Biochemist: A tryptophan on one of the target's helices marks this site, near the edge of a β-sheet. The target is a DUF559 domain-containing protein from Actinomycetota.

Its sequence is: MSALRRRDNVPELAVRRRLHARGLRYRVTWPVPGQRRRTIDIAFTRARVAVYIDGCFWHGCPLHGTMPRSNTAWWEAKLSANRARDASVTSQLEELGWTVMRFWEHESPDAVAERIYAVVCAPAM

The starting design, a 66-residue minibinder, is: SLLNFKEMLNFVRGSKRIKTIAIDPDFKSKTYLVGLRNSKGQEALARLTEKEFDKVFADIVKKVRQ

In silico complex, binder last:
């Protein structure tokens, strides 16, 4: 049995605790519609907000430490190290009317929860 | 290429809906690298100060729903 607290899980859990304290209801590890093996880390199904808390391996990689020459290159670099299909999942969620938010695990859990709350509770227009 | 604050604000305000929001804070410089994609598939990337980010994010929130 591991006695170690998982550092790679602490930021997501910390964010979820703050969302819960704010009275938000969400699903975790929620299936992406039409994808068999892809999930949303934190899903607000009524608001259609999908949240991903990414690991920090991009910040430790020399390739990710350089500024991309274009917005497209930035998106490709940001998504490629997670899995080959992350961009496809994001596009599919967007097509289904979801808003996709992506944060890194090194971000302040208070700030992340605040950003998520604002988007989830945005007035319907 | 990176947009400045005014260009990013114009991108948000000119978009019908923002579909993807990616945020990468830099704690040393107290800036945020913010990536957006709108409903037309257009993408924008800007490095913003904390105050600039607060203003841009308030506008993004207005654009996450139709």

How do the two meet?

Structural biologist: Every structure and binding effect here comes from computation rather than experiment. The binder's first strand pairs with the target's backbone at Val100 and Arg102, its second helix lies against the target's Arg115 and Val119, and its sheet reaches that tryptophan, Trp75.

Biochemist: The first round changes the binder by I23V. Is that variant going to bind worse?

Structural biologist: No, it is predicted to bind about equally. On the first strand, valine keeps isoleucine's backbone pairing with target Arg102 and its contact with Phe103, so the extra carbon seems dispensable. Binder Asp54 gains a salt bridge to target Arg115, but the starting design remains the current lead.

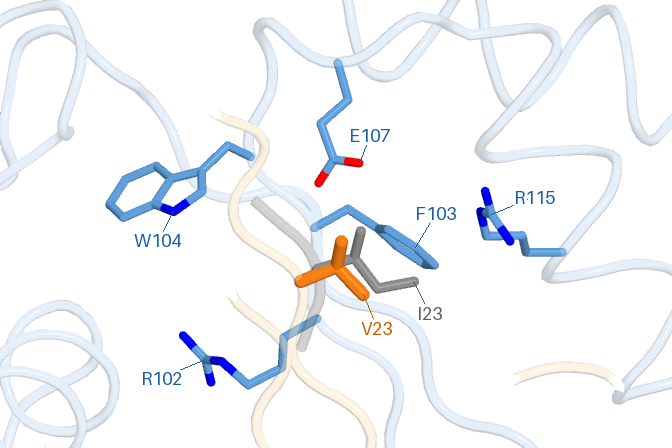
I23V near target Arg102 and Phe103, with the old side chain gray, the new one orange and target residues blue. Each close-up shows one of several predicted models, with close polar atoms joined by dashes; a bond that most other predictions lack is treated as absent in the text.

Biochemist: How would you tag P25F: better, worse or a tie?

Structural biologist: Better, by a large predicted margin. Proline, late in the first strand, touches target Glu107, whereas phenylalanine reaches His106 too. Binder Ala22 and Asp24 also gain contacts with target Trp104 and His106, respectively. The larger ring may cover more surface, and removing proline may let the strand settle. P25F enters the current lead.

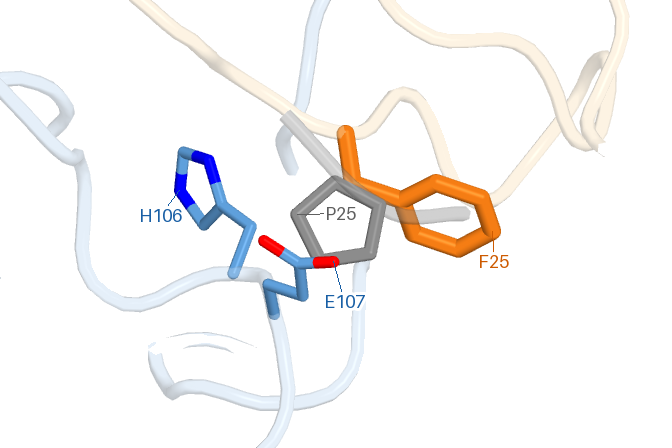
P25F beside target His106 and Glu107.

Biochemist: Might F27Q with R47E be expected to bind more poorly?

Structural biologist: No, similar binding is expected. In a binder loop, Gln27 trades phenylalanine's packing against target His106 for a hydrogen bond to its backbone. On the third strand, Arg47 only grazes target Ser70, and glutamate finds no lasting partner. Neither mutation is kept.

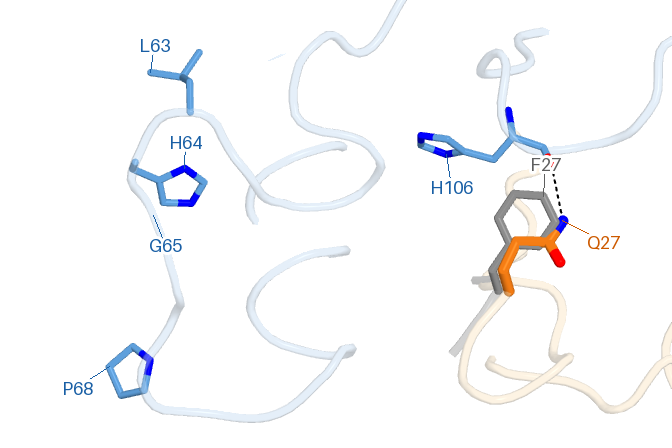
F27Q with target His64, Pro68 and His106.

Biochemist: Is D24Y enhancing, neutral or detrimental for affinity?

Structural biologist: Neutral, as modelled. The first-strand aspartate touches target Trp104 and hydrogen-bonds to His106. Tyrosine instead bonds to the target's Asp54 and nestles among Trp75, Leu79, Phe103 and Trp104. Losses elsewhere, including binder Ile21's contact with target Met101, may offset that gain. The current lead stands.

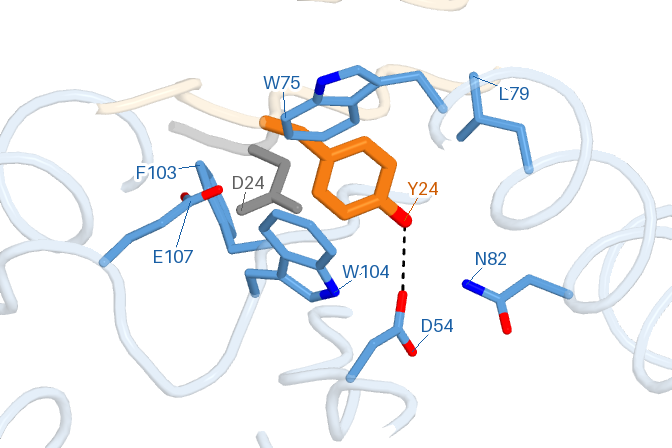
D24Y among target Asp54, Trp75, Leu79, Phe103 and Trp104.

Biochemist: Is it true that I21W would leave binding unaffected?

Structural biologist: No, predicted binding drops sharply. Binder Ile21 pairs its backbone with target Val100 and Arg102 and rests against Met101. With tryptophan, the binder cannot be placed reliably, so there are no new contacts to read. The ring is plausibly too bulky, and isoleucine stays.

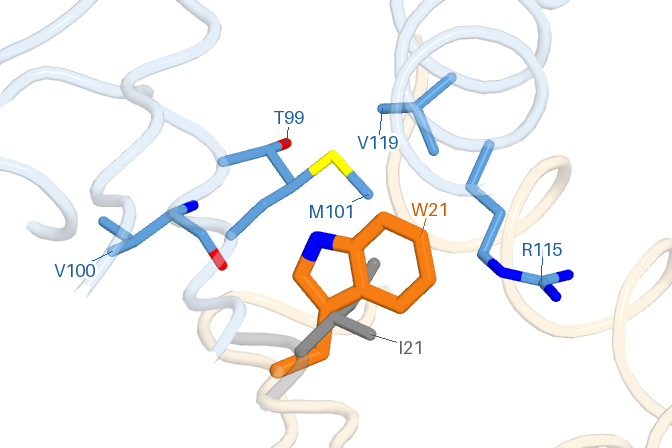
I21W laid onto the earlier design's pose, near target Val100, Met101 and Val119.

Biochemist: What's the verdict on S1Q with R17G?

Structural biologist: Indifferent, with no real change predicted. Ser1 has no stable partner, and glutamine just brushes target Glu76. Glycine removes the hydrogen bonds from loop residue Arg17 to target Gly97 and Thr99, which apparently matter little, perhaps because water can replace them. Neither is carried forward.

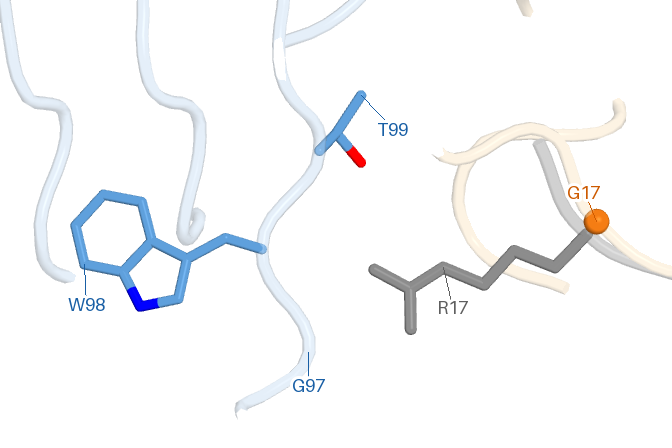
R17G near target Gly97, Trp98 and Thr99.

Biochemist: Is A22D together with D24Y going to bind worse?

Structural biologist: No, the prediction is better binding, and both join the current lead. Where Ala22 touches target Trp104, aspartate forms a salt bridge with Arg102. Tyr24 gives up aspartate's bond to target His106 for one to Glu105 and lies against Trp75 and Trp104. Since D24Y alone ties, adding A22D makes the difference, though it may need the tyrosine beside it.

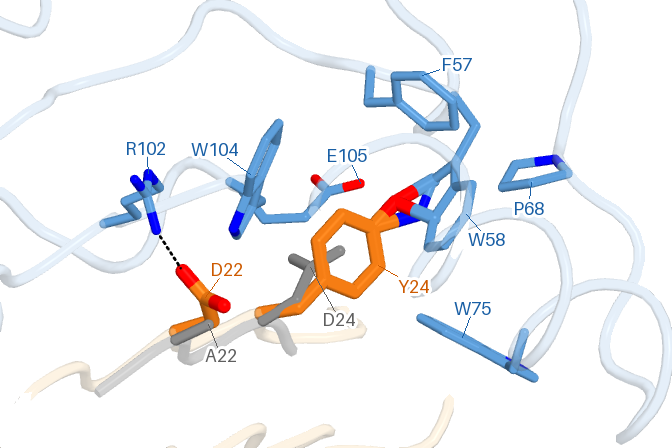
A22D and D24Y with target Trp75, Arg102, Trp104 and Glu105.

Biochemist: Better, worse or a tie for Q42E?

Structural biologist: A predicted tie. Neither glutamine nor glutamate at this third-strand position holds on to the target, so the new charge seems to have nothing to act on. Gln42 stays.

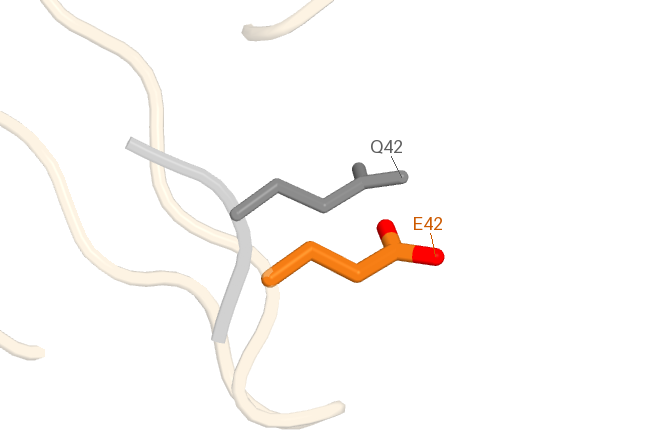
Q42E, with no target residue close enough to draw.

Biochemist: Might D26K bind more poorly?

Structural biologist: No, computed binding is similar. Neither side chain, at the end of the first strand, keeps a target contact, which probably explains why reversing the charge is tolerated. The current lead is unchanged.

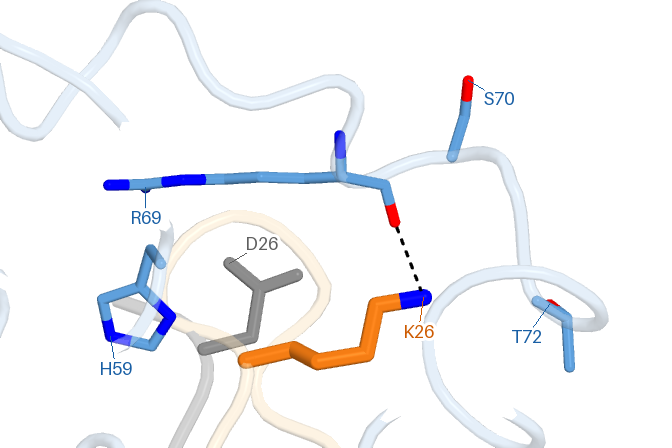
D26K with target His59, Arg69, Ser70 and Thr72.

Biochemist: How would you classify R65H?

Structural biologist: Neutral for predicted affinity. Near the binder's C-terminus, arginine touches target Ala47 and Ala124 and hydrogen-bonds to the backbone of Val120. Histidine shifts to Ala122 and the backbone of Val119. It looks like an even exchange, and Arg65 stays.

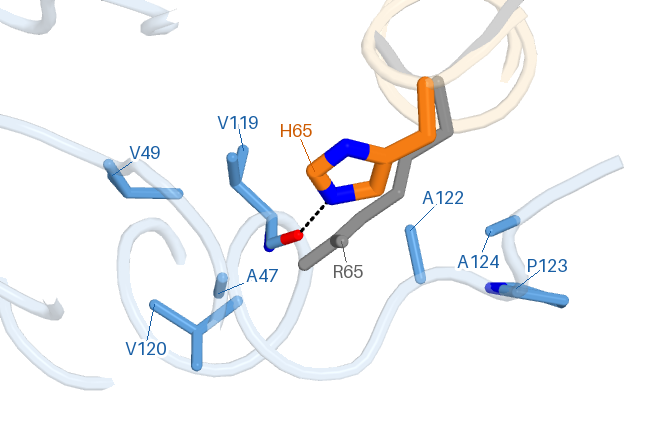
R65H near target Ala47, Val119, Val120, Ala122 and Ala124.

Biochemist: Would S1G leave binding unaffected?

Structural biologist: Yes, essentially, in the prediction. The N-terminal serine only skims target Glu76 in the current lead, so glycine has little to lose. It isn't adopted.

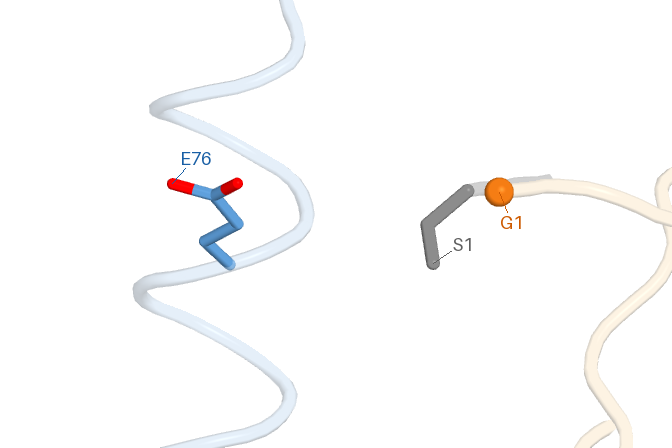
S1G near target Glu76.

Biochemist: What's the verdict on the round combining F25D and V61A?

Structural biologist: Unfavorable, with far weaker binding predicted. Asp25 still touches target Glu107 and adds a backbone hydrogen bond to His106, but it replaces a ring with a negative charge beside a glutamate. On the second helix, Val61's contact with target Ala118 becomes marginal with alanine. Either mutation could be responsible, or both, and neither is kept.

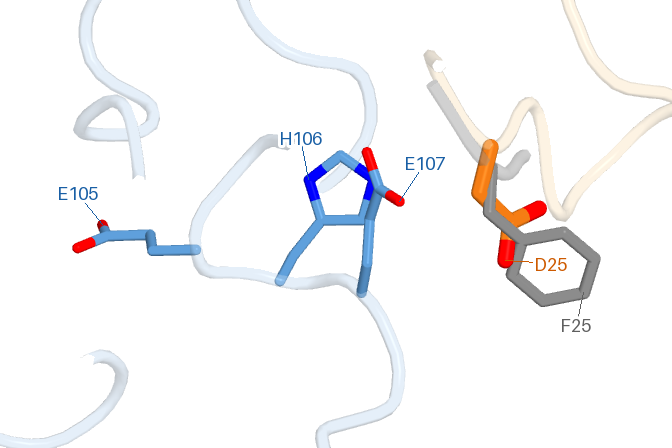
F25D beside target Glu105, His106 and Glu107.

Biochemist: Is E43G going to bind worse?

Structural biologist: Yes, it is predicted to. Glu43, on the third strand, lies against target Arg83 and forms a salt bridge with it, while glycine hardly reaches it. Losing that charge pair is a likely cause, and glutamate stays.

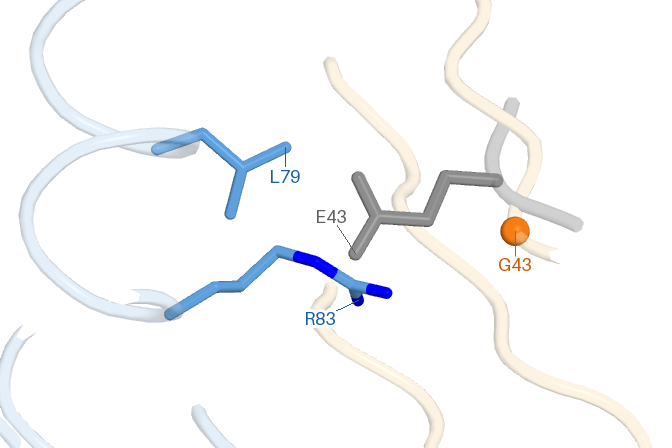
E43G near target Leu79 and Arg83.

Biochemist: Which tag does I21Q get?

Structural biologist: Worse, by a wide predicted margin, and no dependable binding arrangement emerges. Glutamine puts a polar group where isoleucine meets target Met101. Taken with the tryptophan result, this suggests the position needs a side chain both nonpolar and modest in size. Ile21 remains.

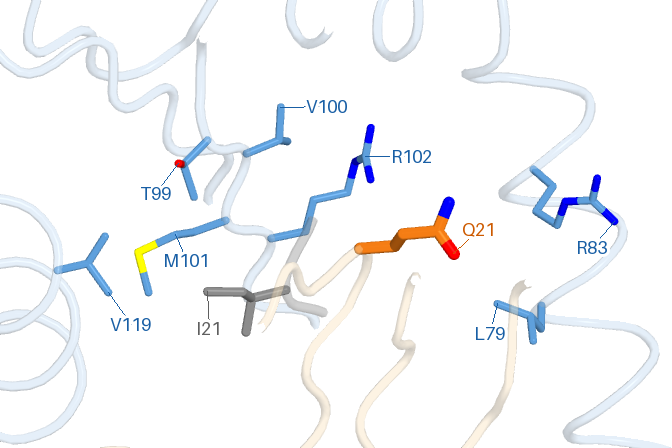
I21Q laid onto the earlier design's pose, near target Val100, Met101 and Arg102.

Biochemist: Might D22M with R65H bind more poorly?

Structural biologist: Yes, poorer binding is expected. Met22 touches target Leu79, Asn82 and Arg102 but cannot make aspartate's salt bridge. His65 again moves the hydrogen bond from target Val120 to Val119. Because R65H alone is neutral, the lost charge at position 22 is the likelier cause. The current lead holds.

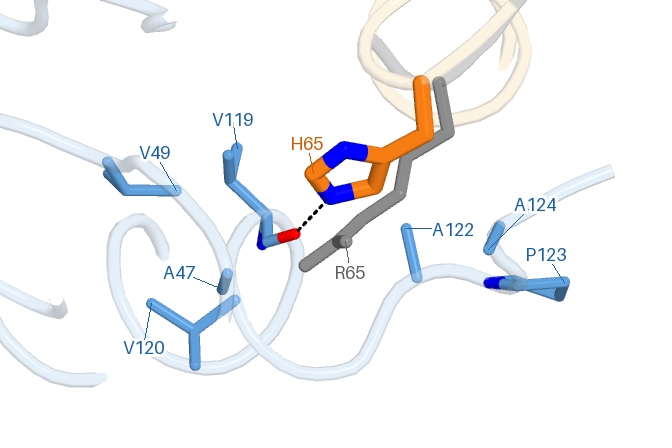
R65H with target Val119, Val120, Ala122 and Ala124.

Biochemist: Is E43W enhancing, neutral or detrimental?

Structural biologist: Detrimental to modelled affinity, so it is dropped. Tryptophan keeps contact with target Arg83 but loses the salt bridge, and binder Asp22's bridge to target Arg102 also goes. With both glycine and tryptophan falling short, charge appears to matter more than bulk here.

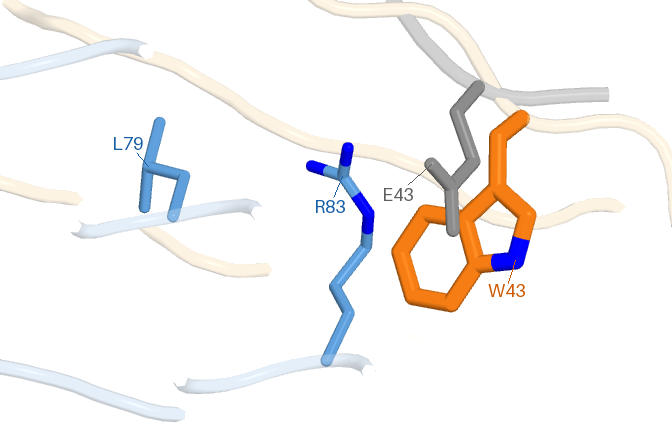
E43W near target Leu79 and Arg83.

Biochemist: Is it true that Y32E would leave binding unaffected?

Structural biologist: No, a large drop is predicted. From the second strand, Tyr32 leans on target Glu107 and hydrogen-bonds to both it and Arg115. Glutamate gains a salt bridge to Arg115 but loses Glu107, as does binder Phe25. Repulsion from Glu107 may outweigh the new bridge. Tyrosine stays.

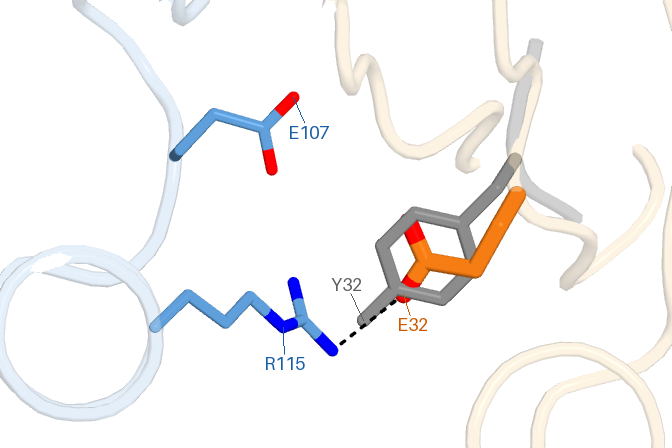
Y32E with target Glu107 and Arg115.

Biochemist: Which design comes out best overall?

Structural biologist: The one carrying A22D, D24Y and P25F. It is predicted to bind far better than the start, with a confidently modelled interface.

Its sequence is: SLLNFKEMLNFVRGSKRIKTIDIYFDFKSKTYLVGLRNSKGQEALARLTEKEFDKVFADIVKKVRQ

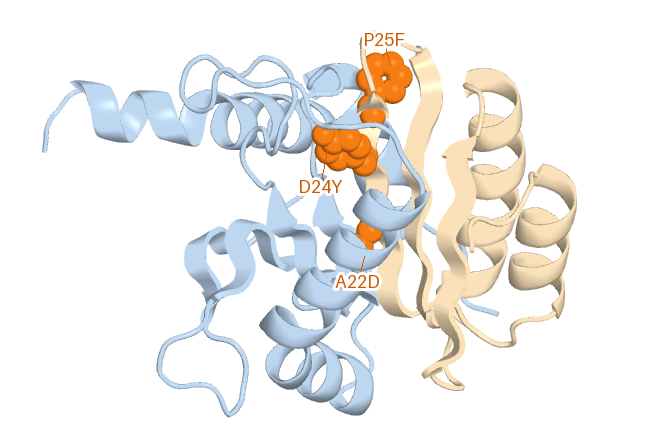
The whole final complex, with the target pale blue, the binder pale orange and the side chains from A22D, D24Y and P25F as orange spheres.

Biochemist: So what does this target want from a binder?

Structural biologist: The predictions favor a strand paired with target Val100, Arg102 and Trp104, with a medium-sized nonpolar side chain at binder position 21 and isoleucine or valine at 23. They favor rings at binder Phe25 and Tyr32, beside target Glu107, and acids at 22 and 43, facing target Arg102 and Arg83. Binder Tyr24 fits against the target's tryptophans, though a gain appears only alongside Asp22. On the helix, binder Phe57, Val61 and Val64 cover the target's Ala118 and Val119.

They disfavor tryptophan or glutamine at 21, removing either of those acids, and negative charge at 32 or possibly 25. The mutations tried at the binder's ends, in its loops and at positions without target contacts make little predicted difference.